User: The target is a PqqD family protein from Sphingomonas.

Target sequence: MTDTLWQRTDKWVGTEVEDSFVMINLETGTYLTLNATANAVWDVLETPQTQDAVEAALLARFDVMPTDCTTAVTSLLAKMHDMKIAGPV

Starting minibinder sequence: HLSEDELFEIRFAKFERKQYKGLEQYRKKRGNMSDKTFRQHRRDLKETLRLLRLYFKGEADEETERKLRERNPLYFFKRKLSNQ

Here is the predicted structure of the unmutated complex.
Amino acid sequence: MTDTLWQRTDKWVGTEVEDSFVMINLETGTYLTLNATANAVWDVLETPQTQDAVEAALLARFDVMPTDCTTAVTSLLAKMHDMKIAGPV
Amino acid sequence: HLSEDELFEIRFAKFERKQYKGLEQYRKKRGNMSDKTFRQHRRDLKETLRLLRLYFKGEADEETERKLRERNPLYFFKRKLSNQ
């Protein structure tokens, strides 16, 4: 049995501009700004990762309780999938 | 010796180049995007970049801010994680 791997899509391109991380959808021209948590998840998903691996990366970087991290990552992955920022591979 | 405005333009141009390079790579990966579709995507991207430039320069009027809101309904992450 294999854990689901997530990866960011190539439909969005993001980088820092001034003090914000800004992503633009290449098909529509819509844009988003990412907070520090969402930016970290997006960075980690440059390569295929399980949710557990994403959580581990965030726990190493942020001062957060593991249950709070799981809640945040679960919510972020669902939203990223809905917006076509990231998805199962 | 460059002014703050000139430094901003250099930094924003780097952001723009990354966006246009990303669009070129996206087209290449798709393999069959028509010239018409590509030009439409490029126009949409150019407009968003124009609006964002005004916003980050502090020169956005109400119309510019309205157009930016239409292109990005506010996206709230209610939970922030602290850095270690």
């Amino acid at each position: 049995m294999t854990d689901t791997l997530w990866q960011r899509t190539d439909k969005w391109v993001g980088t820092e501009v001034e003090d914000s991380f800004v992503m633009i959808n290449l098909e529509t021209g819509t844009y988003l700004t990412l907070n520090a948590t969402a930016n970290a998840v997006w960075d980690v998903l440059e390569t295929p990762q399980t949710q557990d691996a994403v959580e581990a990366a965030l726990l190493a970087r942020f001062d957060v309780m593991p249950t709070d991290c799981t809640t945040a990552v679960t919510s972020l992955l669902a939203k990223m999938h809905d917006m076509k920022i990231a998805g199962p591979v | 010796h460059l002014s703050e405005d000139e430094l901003f333009e250099i930094r924003f141009a780097k952001f723009e180049r990354k966006q246009y390079k990303g669009l070129e790579q996206y087209r290449k990966k798709r393999g069959n995007m028509s010239d018409k579709t590509f030009r439409q995507h490029r126009r949409d991207l150019k407009e968003t970049l124009r609006l964002l430039r005004l916003y980050f320069k502090g020169e956005a009027d109400e119309e510019t801010e309205r157009k930016l809101r239409e292109r990005n309904p506010l996206y709230f992450f209610k939970r922030k994680l602290s850095n270690q």

Expert: All structures and binding effects described here are computed predictions, not laboratory measurements.

User: In the first trial, is the binder variant His41→Lys/Thr48→His worse at binding than the starting baseline?

Expert: Yes, it is predicted to be far worse. Binder His41 and Thr48, in helix 2, hydrogen-bond to the backbone of target Glu27 and Gly29 respectively, and Thr48 also rests against target Ile24 and Tyr31. The variant cannot be placed reliably, and either change could be responsible.

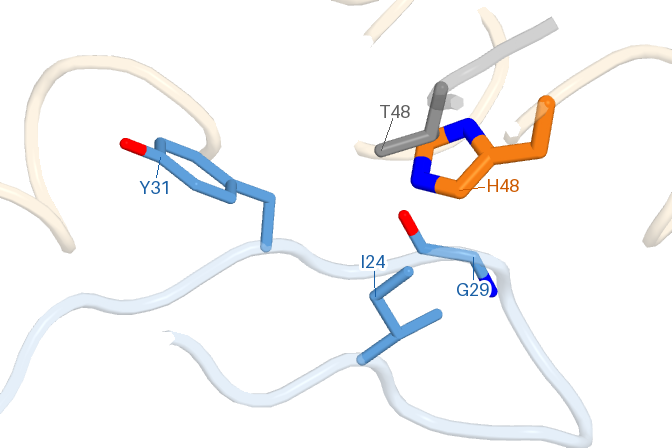
Thr48→His beside target Ile24, Gly29 and Tyr31, with the old side chain gray, the new one orange and target residues blue. Each close-up shows one of several predicted models, with close polar atoms joined by dashes; some don't hold up in repeat predictions, and the text doesn't count them.

User: Does Phe15→Ser/Phe56→His show enhanced affinity over the baseline?

Expert: No, predicted affinity is greatly diminished. Binder Phe15 covers target Thr15, Val17, Val22 and Ile24, while binder Phe56 meets target Val17, Glu18, Ser20 and Val22. No dependable complex emerges, plausibly because polar replacements suit this largely hydrophobic strand surface poorly.

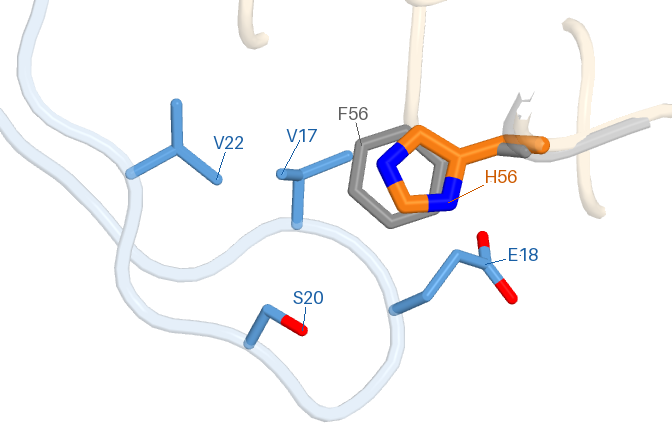
Phe56→His overlaid on the baseline pose, near target Val17, Glu18, Ser20 and Val22.

User: If we swap in His41→Ile/Ser82→Lys, does the binder hold on any differently?

Expert: Yes, it is expected to lose some hold. Isoleucine cannot make histidine's hydrogen bond and only grazes target Leu26 and Glu27. The binder shifts, and its Leu23 leaves target Leu26. Binder position 82 has no lasting contact either way, so the missing bond is a likely but unproven cause.

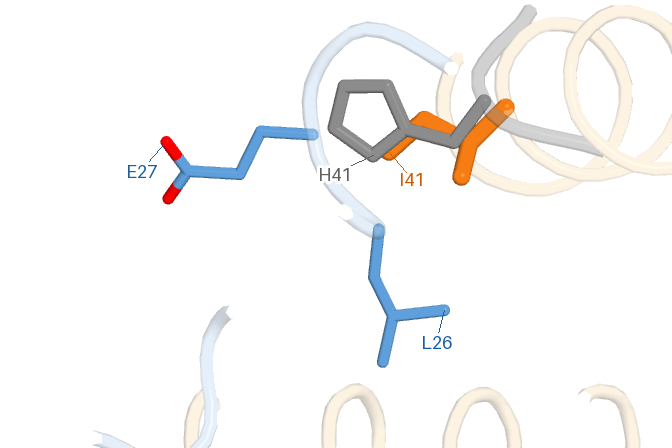
His41→Ile beside target Leu26 and Glu27.

User: Is Leu68→Ile/Phe77→Thr worse at binding than the baseline?

Expert: Yes, it is modelled as worse. Binder residue 68, in helix 3, touches target Tyr31 before and after, while residue 77, in helix 4, has no stable partner in either form. The contacts do not explain the decline.

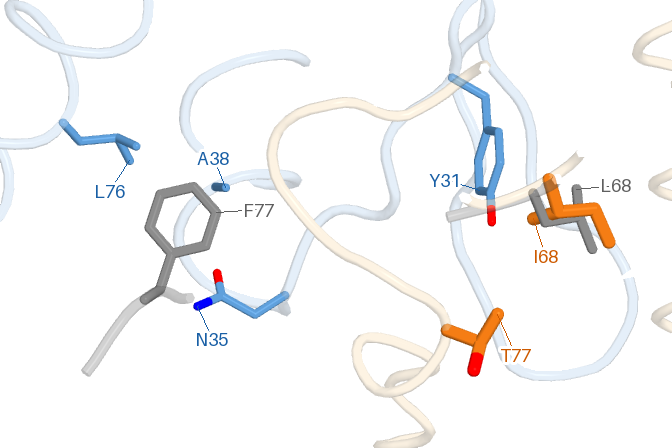
Leu68→Ile/Phe77→Thr with target Tyr31, Asn35, Ala38 and Leu76.

User: Does Asn72→Asp/Leu81→Lys enhance affinity?

Expert: No, computed affinity falls sharply, and the binding mode becomes uncertain. Binder Asn72 sits in a loop against target Tyr31, whereas binder Leu81 lies off the interface. A negative charge beside that aromatic ring may be unfavorable, though the two changes are not separated.

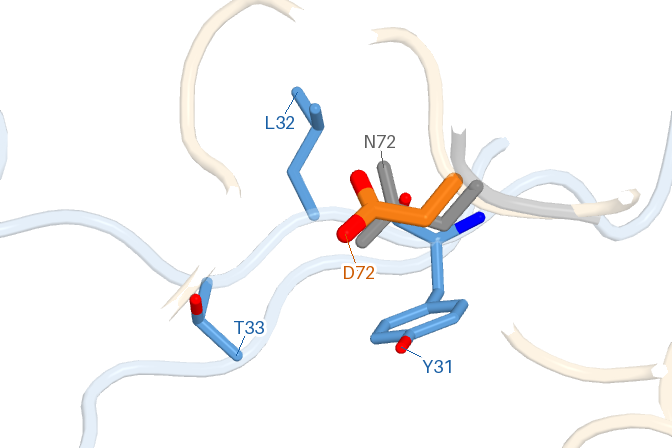
Asn72→Asp near target Tyr31, Leu32 and Thr33.

User: With Asn72→Trp alone, does the binder hold on differently?

Expert: Yes, it is predicted to lose much of its hold. A small amide against target Tyr31 gives way to a bulky indole, and no convincing arrangement remains. The loop may have little room in this setting.

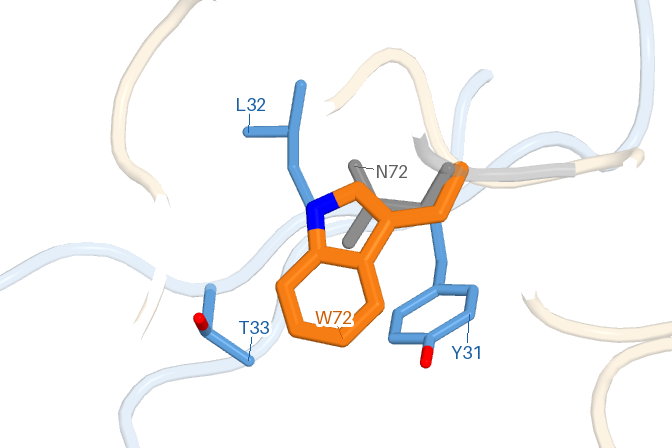
Asn72→Trp near target Tyr31, Leu32 and Thr33.

User: Is Leu81→Tyr worse at binding?

Expert: No, it is predicted to be better, and it becomes the baseline. Neither side chain at this helix 4 position consistently touches the target, so the contacts offer no explanation.

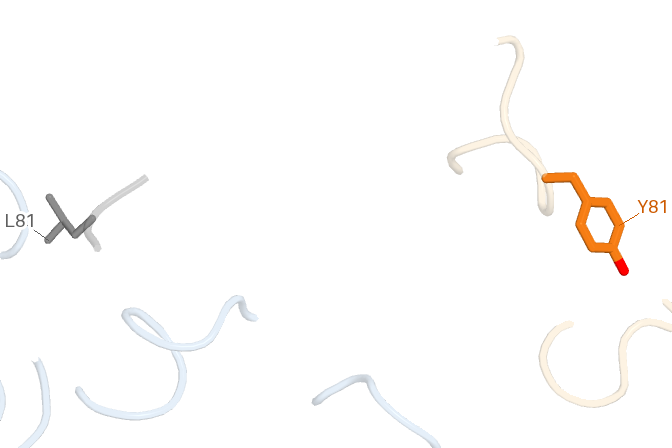
Leu81→Tyr with the old binder overlaid on the new pose and no target residue close enough to draw.

User: Does Arg71→Tyr show enhanced affinity over this baseline?

Expert: No, expected affinity is much diminished. Binder Arg71, in helix 3, lies against target Tyr31, and their backbones share a hydrogen bond. Tyrosine instead meets target Leu34 and Lys79 as the binder moves. Binder Thr48, Tyr75 and Phe76 pick up target Gly29, Ala72 and Asn35 respectively, which apparently cannot make up for the lost pairing.

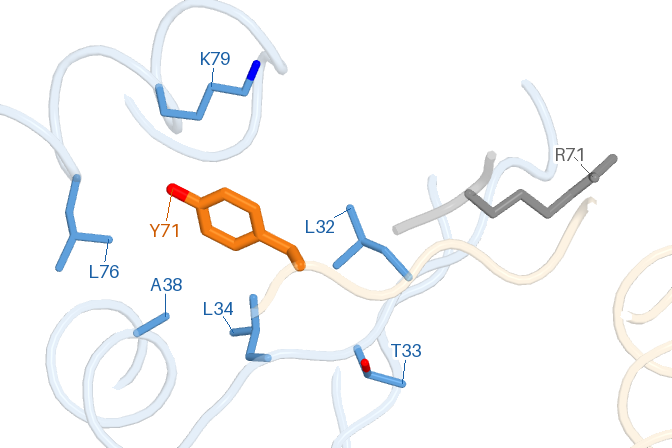
Arg71→Tyr with the old binder overlaid on the new pose, near target Leu32, Leu34 and Lys79.

User: If we swap in Thr48→Tyr, does the hold change?

Expert: Yes, the modelled hold is far weaker, with no trustworthy placement. Threonine fits against target Ile24 and Tyr31 while bonding to the Gly29 backbone. Tyrosine also has a hydroxyl, but its ring probably carries that group too far and crowds the site.

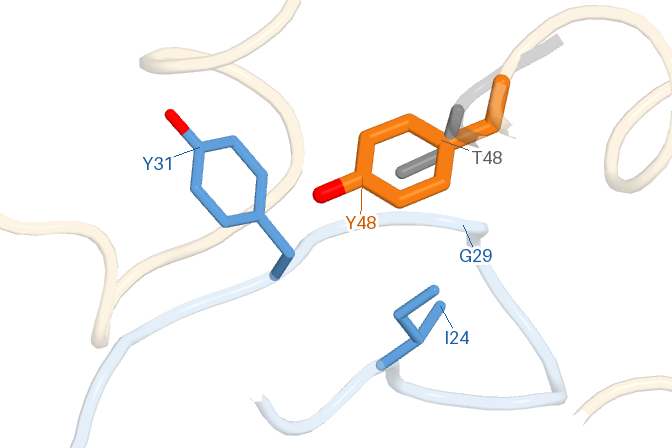
Thr48→Tyr overlaid on the baseline pose, beside target Ile24, Gly29 and Tyr31.

User: Is Thr48→Tyr/Asn72→Leu worse than the baseline?

Expert: Yes, predicted binding is far worse. Both original residues touch target Tyr31, and the variant finds no clear docking position. Thr48→Tyr is already damaging alone, so this shows only that leucine at binder position 72 does not rescue it.

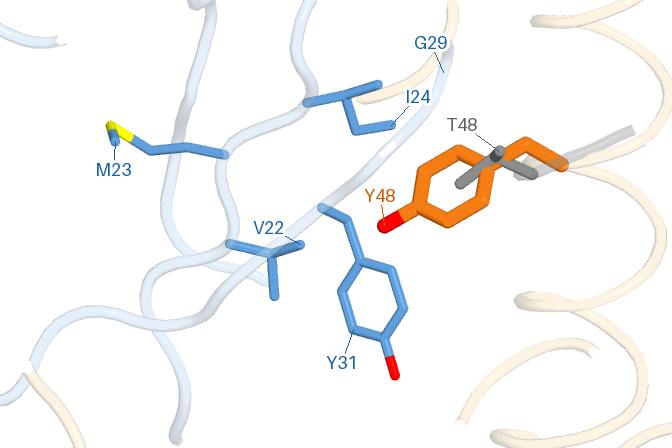
Thr48→Tyr from the paired variant, overlaid on the baseline pose near target Val22, Ile24, Gly29 and Tyr31.

User: Does Gln19→His enhance affinity?

Expert: No, computed affinity is comparable, and the baseline stays. Binder Gln19, in helix 1, contacts target Val13 and Ile24 and hydrogen-bonds to the Val13 backbone. Histidine keeps the packing without the bond, suggesting that the bond is dispensable.

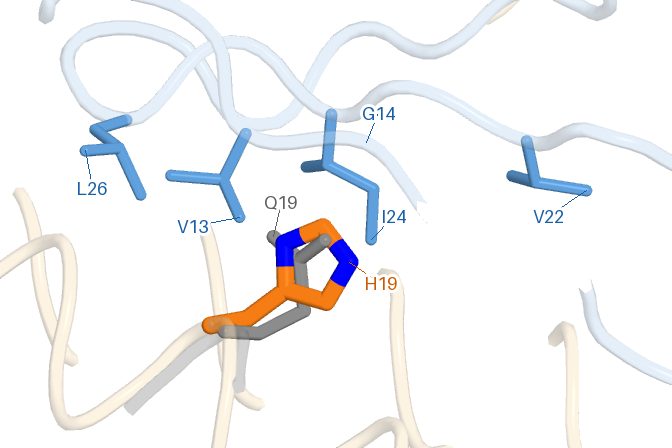
Gln19→His near target Val13, Gly14 and Ile24.

User: With Gln19→Phe/Ser82→Gly, does the binder hold on differently?

Expert: Yes, it is predicted to hold on better, and both changes enter the baseline. Binder Phe19 gives up the hydrogen bond but spans target Val13, Thr15 and Ile24. Meanwhile, binder Phe15 leaves target Ile24, and binder Lys18 loses its bond to the target Gly14 backbone. Broader nonpolar coverage may outweigh those losses, although binder Gly82 could contribute despite lacking a regular target contact.

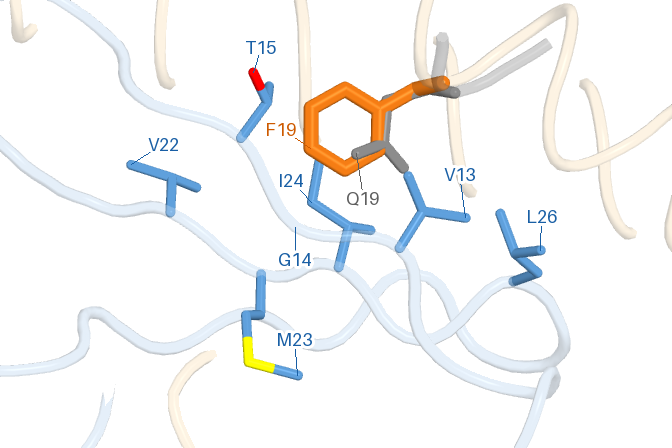
Gln19→Phe among target Val13, Gly14, Thr15 and Ile24.

User: Is Asp44→Thr/Leu68→Ile worse than that baseline?

Expert: Yes, it is expected to bind less well. Binder residue 44 stays against target Thr28, but residue 68 disengages from target Tyr31. The binder shifts, its Thr48 and Leu52 gaining target Gly29 and Ile24 while its Leu74 loses target Leu32 and Met83. Both variants containing Leu68→Ile decline, hinting that leucine's shape fits better, but neither isolates it.

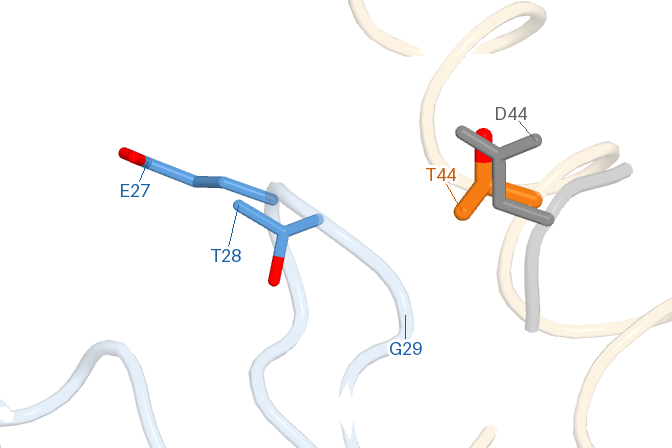
Asp44→Thr beside target Glu27, Thr28 and Gly29.

User: Does Arg50→Lys/Arg71→Glu show enhanced affinity?

Expert: No, predicted affinity is diminished. Binder position 50 stays off the interface, while Glu71 loses the backbone bond and merely brushes target Tyr31 and Leu32. In the altered pose, binder Leu52 and Phe77 reach target Ile24 and Ala72, but binder Lys29 loses its salt bridge to target Asp10, and binder Leu74 leaves target Met83. As both replacements of Arg71 come with a shift, its side chain may help align the backbones.

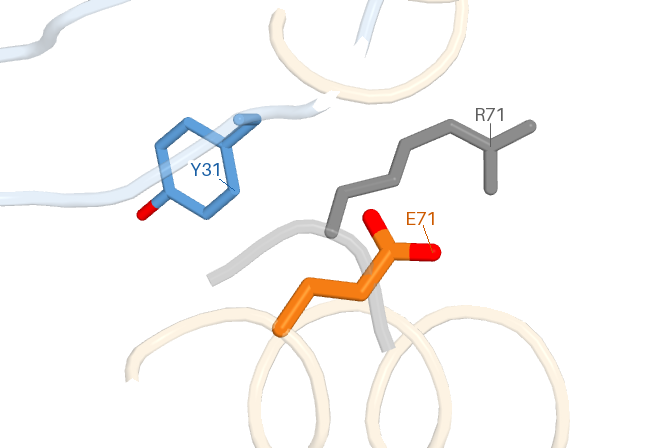
Arg71→Glu beside target Tyr31, with the old binder overlaid on the new pose.

User: If we swap in Tyr81→Leu, does the hold change?

Expert: Not really; the modelled hold is about the same, and Tyr81 stays in the baseline. Neither residue engages the target steadily, and the contacts do not reveal why tyrosine's earlier advantage is absent here.

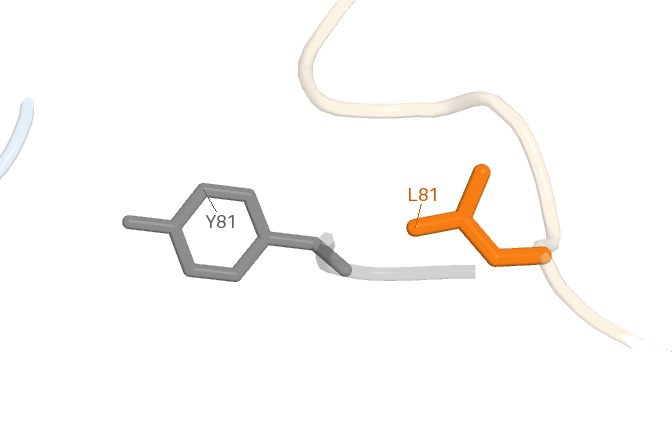
Tyr81→Leu with the old binder overlaid on the new pose and no target residue within drawing range.

User: Is Phe8→Val/Phe15→Leu worse at binding?

Expert: Yes, far worse in the prediction. In helix 1, binder Val8 scarcely reaches target Glu18, where phenylalanine rests, and binder Leu15 keeps target Thr15 and Val17 but loses Val22. Binder Thr48 and Leu52 gain target Gly29 and Ile24 without compensating. Both replacements are hydrophobic, so ring size or shape probably matters at one or both positions.

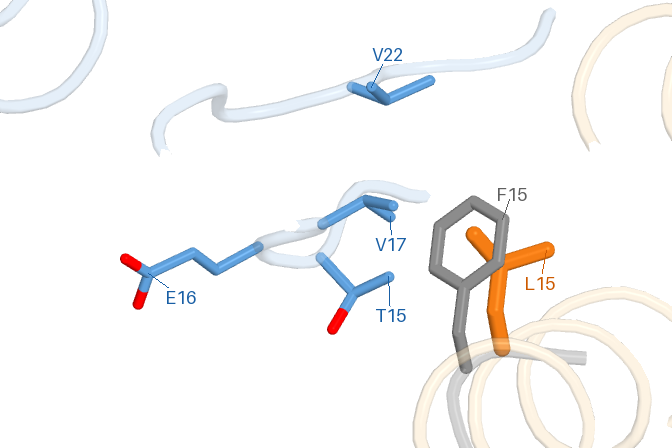
Phe15→Leu near target Thr15, Glu16, Val17 and Val22.

User: Does Asn72→Trp/Gln84→Trp enhance affinity?

Expert: No, computed affinity is diminished. Binder Trp72 keeps target Tyr31 and adds Leu32. The binder's terminal residue 84, unengaged in the baseline, now lies against target Thr37, Leu58, Phe62, Val64, Cys69 and Ala72. These added contacts do not explain a decline, but Trp72 is a suspect because it is harmful alone on an earlier baseline.

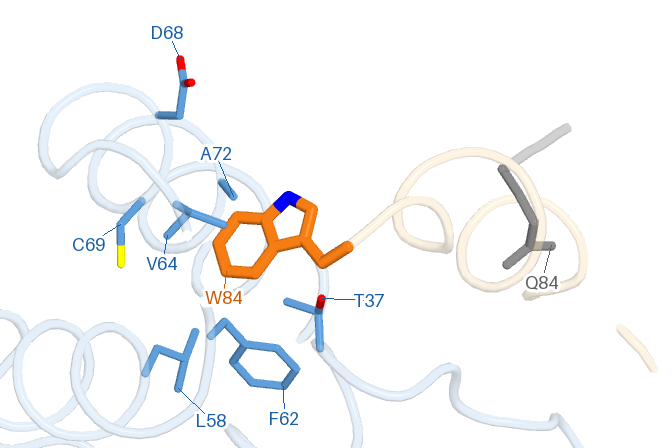
Gln84→Trp with the old binder overlaid on the new pose, among target Thr37, Leu58, Phe62, Val64, Cys69 and Ala72.

User: With Phe77→Arg/Tyr81→Leu, does the binder hold on differently?

Expert: Yes, it is predicted to hold on better, and both changes are kept. Neither helix 4 position has a persistent target contact before or after. Since Tyr81→Leu alone makes little difference on this baseline, Arg77 is the likely contributor, by a route the contacts do not show.

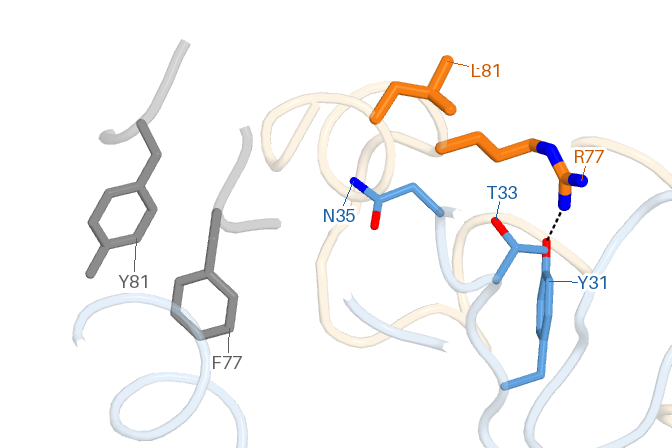
Phe77→Arg/Tyr81→Leu with the old binder overlaid on the new pose, alongside target Tyr31, Thr33 and Asn35.

User: Which design is best overall?

Expert: The one carrying Gln19→Phe/Phe77→Arg/Ser82→Gly, with position 81 back at its original leucine. It is predicted to bind far better than the start, and its interface is modelled with confidence.

Its sequence: HLSEDELFEIRFAKFERKFYKGLEQYRKKRGNMSDKTFRQHRRDLKETLRLLRLYFKGEADEETERKLRERNPLYFRKRKLGNQ

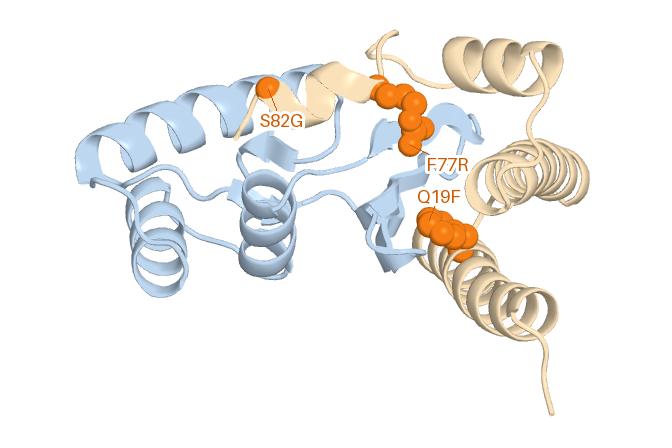
The whole final complex, with the target pale blue, the binder pale orange and side chains that differ from the start as orange spheres.

User: What does this target want from a binder?

Expert: The predictions favor broad hydrophobic coverage of the target strands around Val13, Thr15, Val17, Val22 and Ile24. Phenylalanines at binder positions 12, 15, 19 and 56 supply it, with Phe8 alongside on target Glu18. Around that patch, binder Arg11, Lys29 and Arg30 form salt bridges with target Glu18, Asp10 and Glu27 in the best design, though no trial changes them.

They also favor hydrogen bonds to the target backbone, from binder His41 to Glu27, a compact Thr48 to Gly29, and the main chain of Arg71 to Tyr31. Binder Leu52, Leu68 and Asn72 gather around that same tyrosine. Off the interface, arginine appears preferable to phenylalanine at binder position 77.

The clearest things to avoid are bulky rings at binder positions 48, 71 and 72. Paired changes also argue against smaller or polar replacements for the interface phenylalanines, and against replacing His41 or Leu68. Extra contacts elsewhere do not improve predicted binding in the variants that disturb these positions.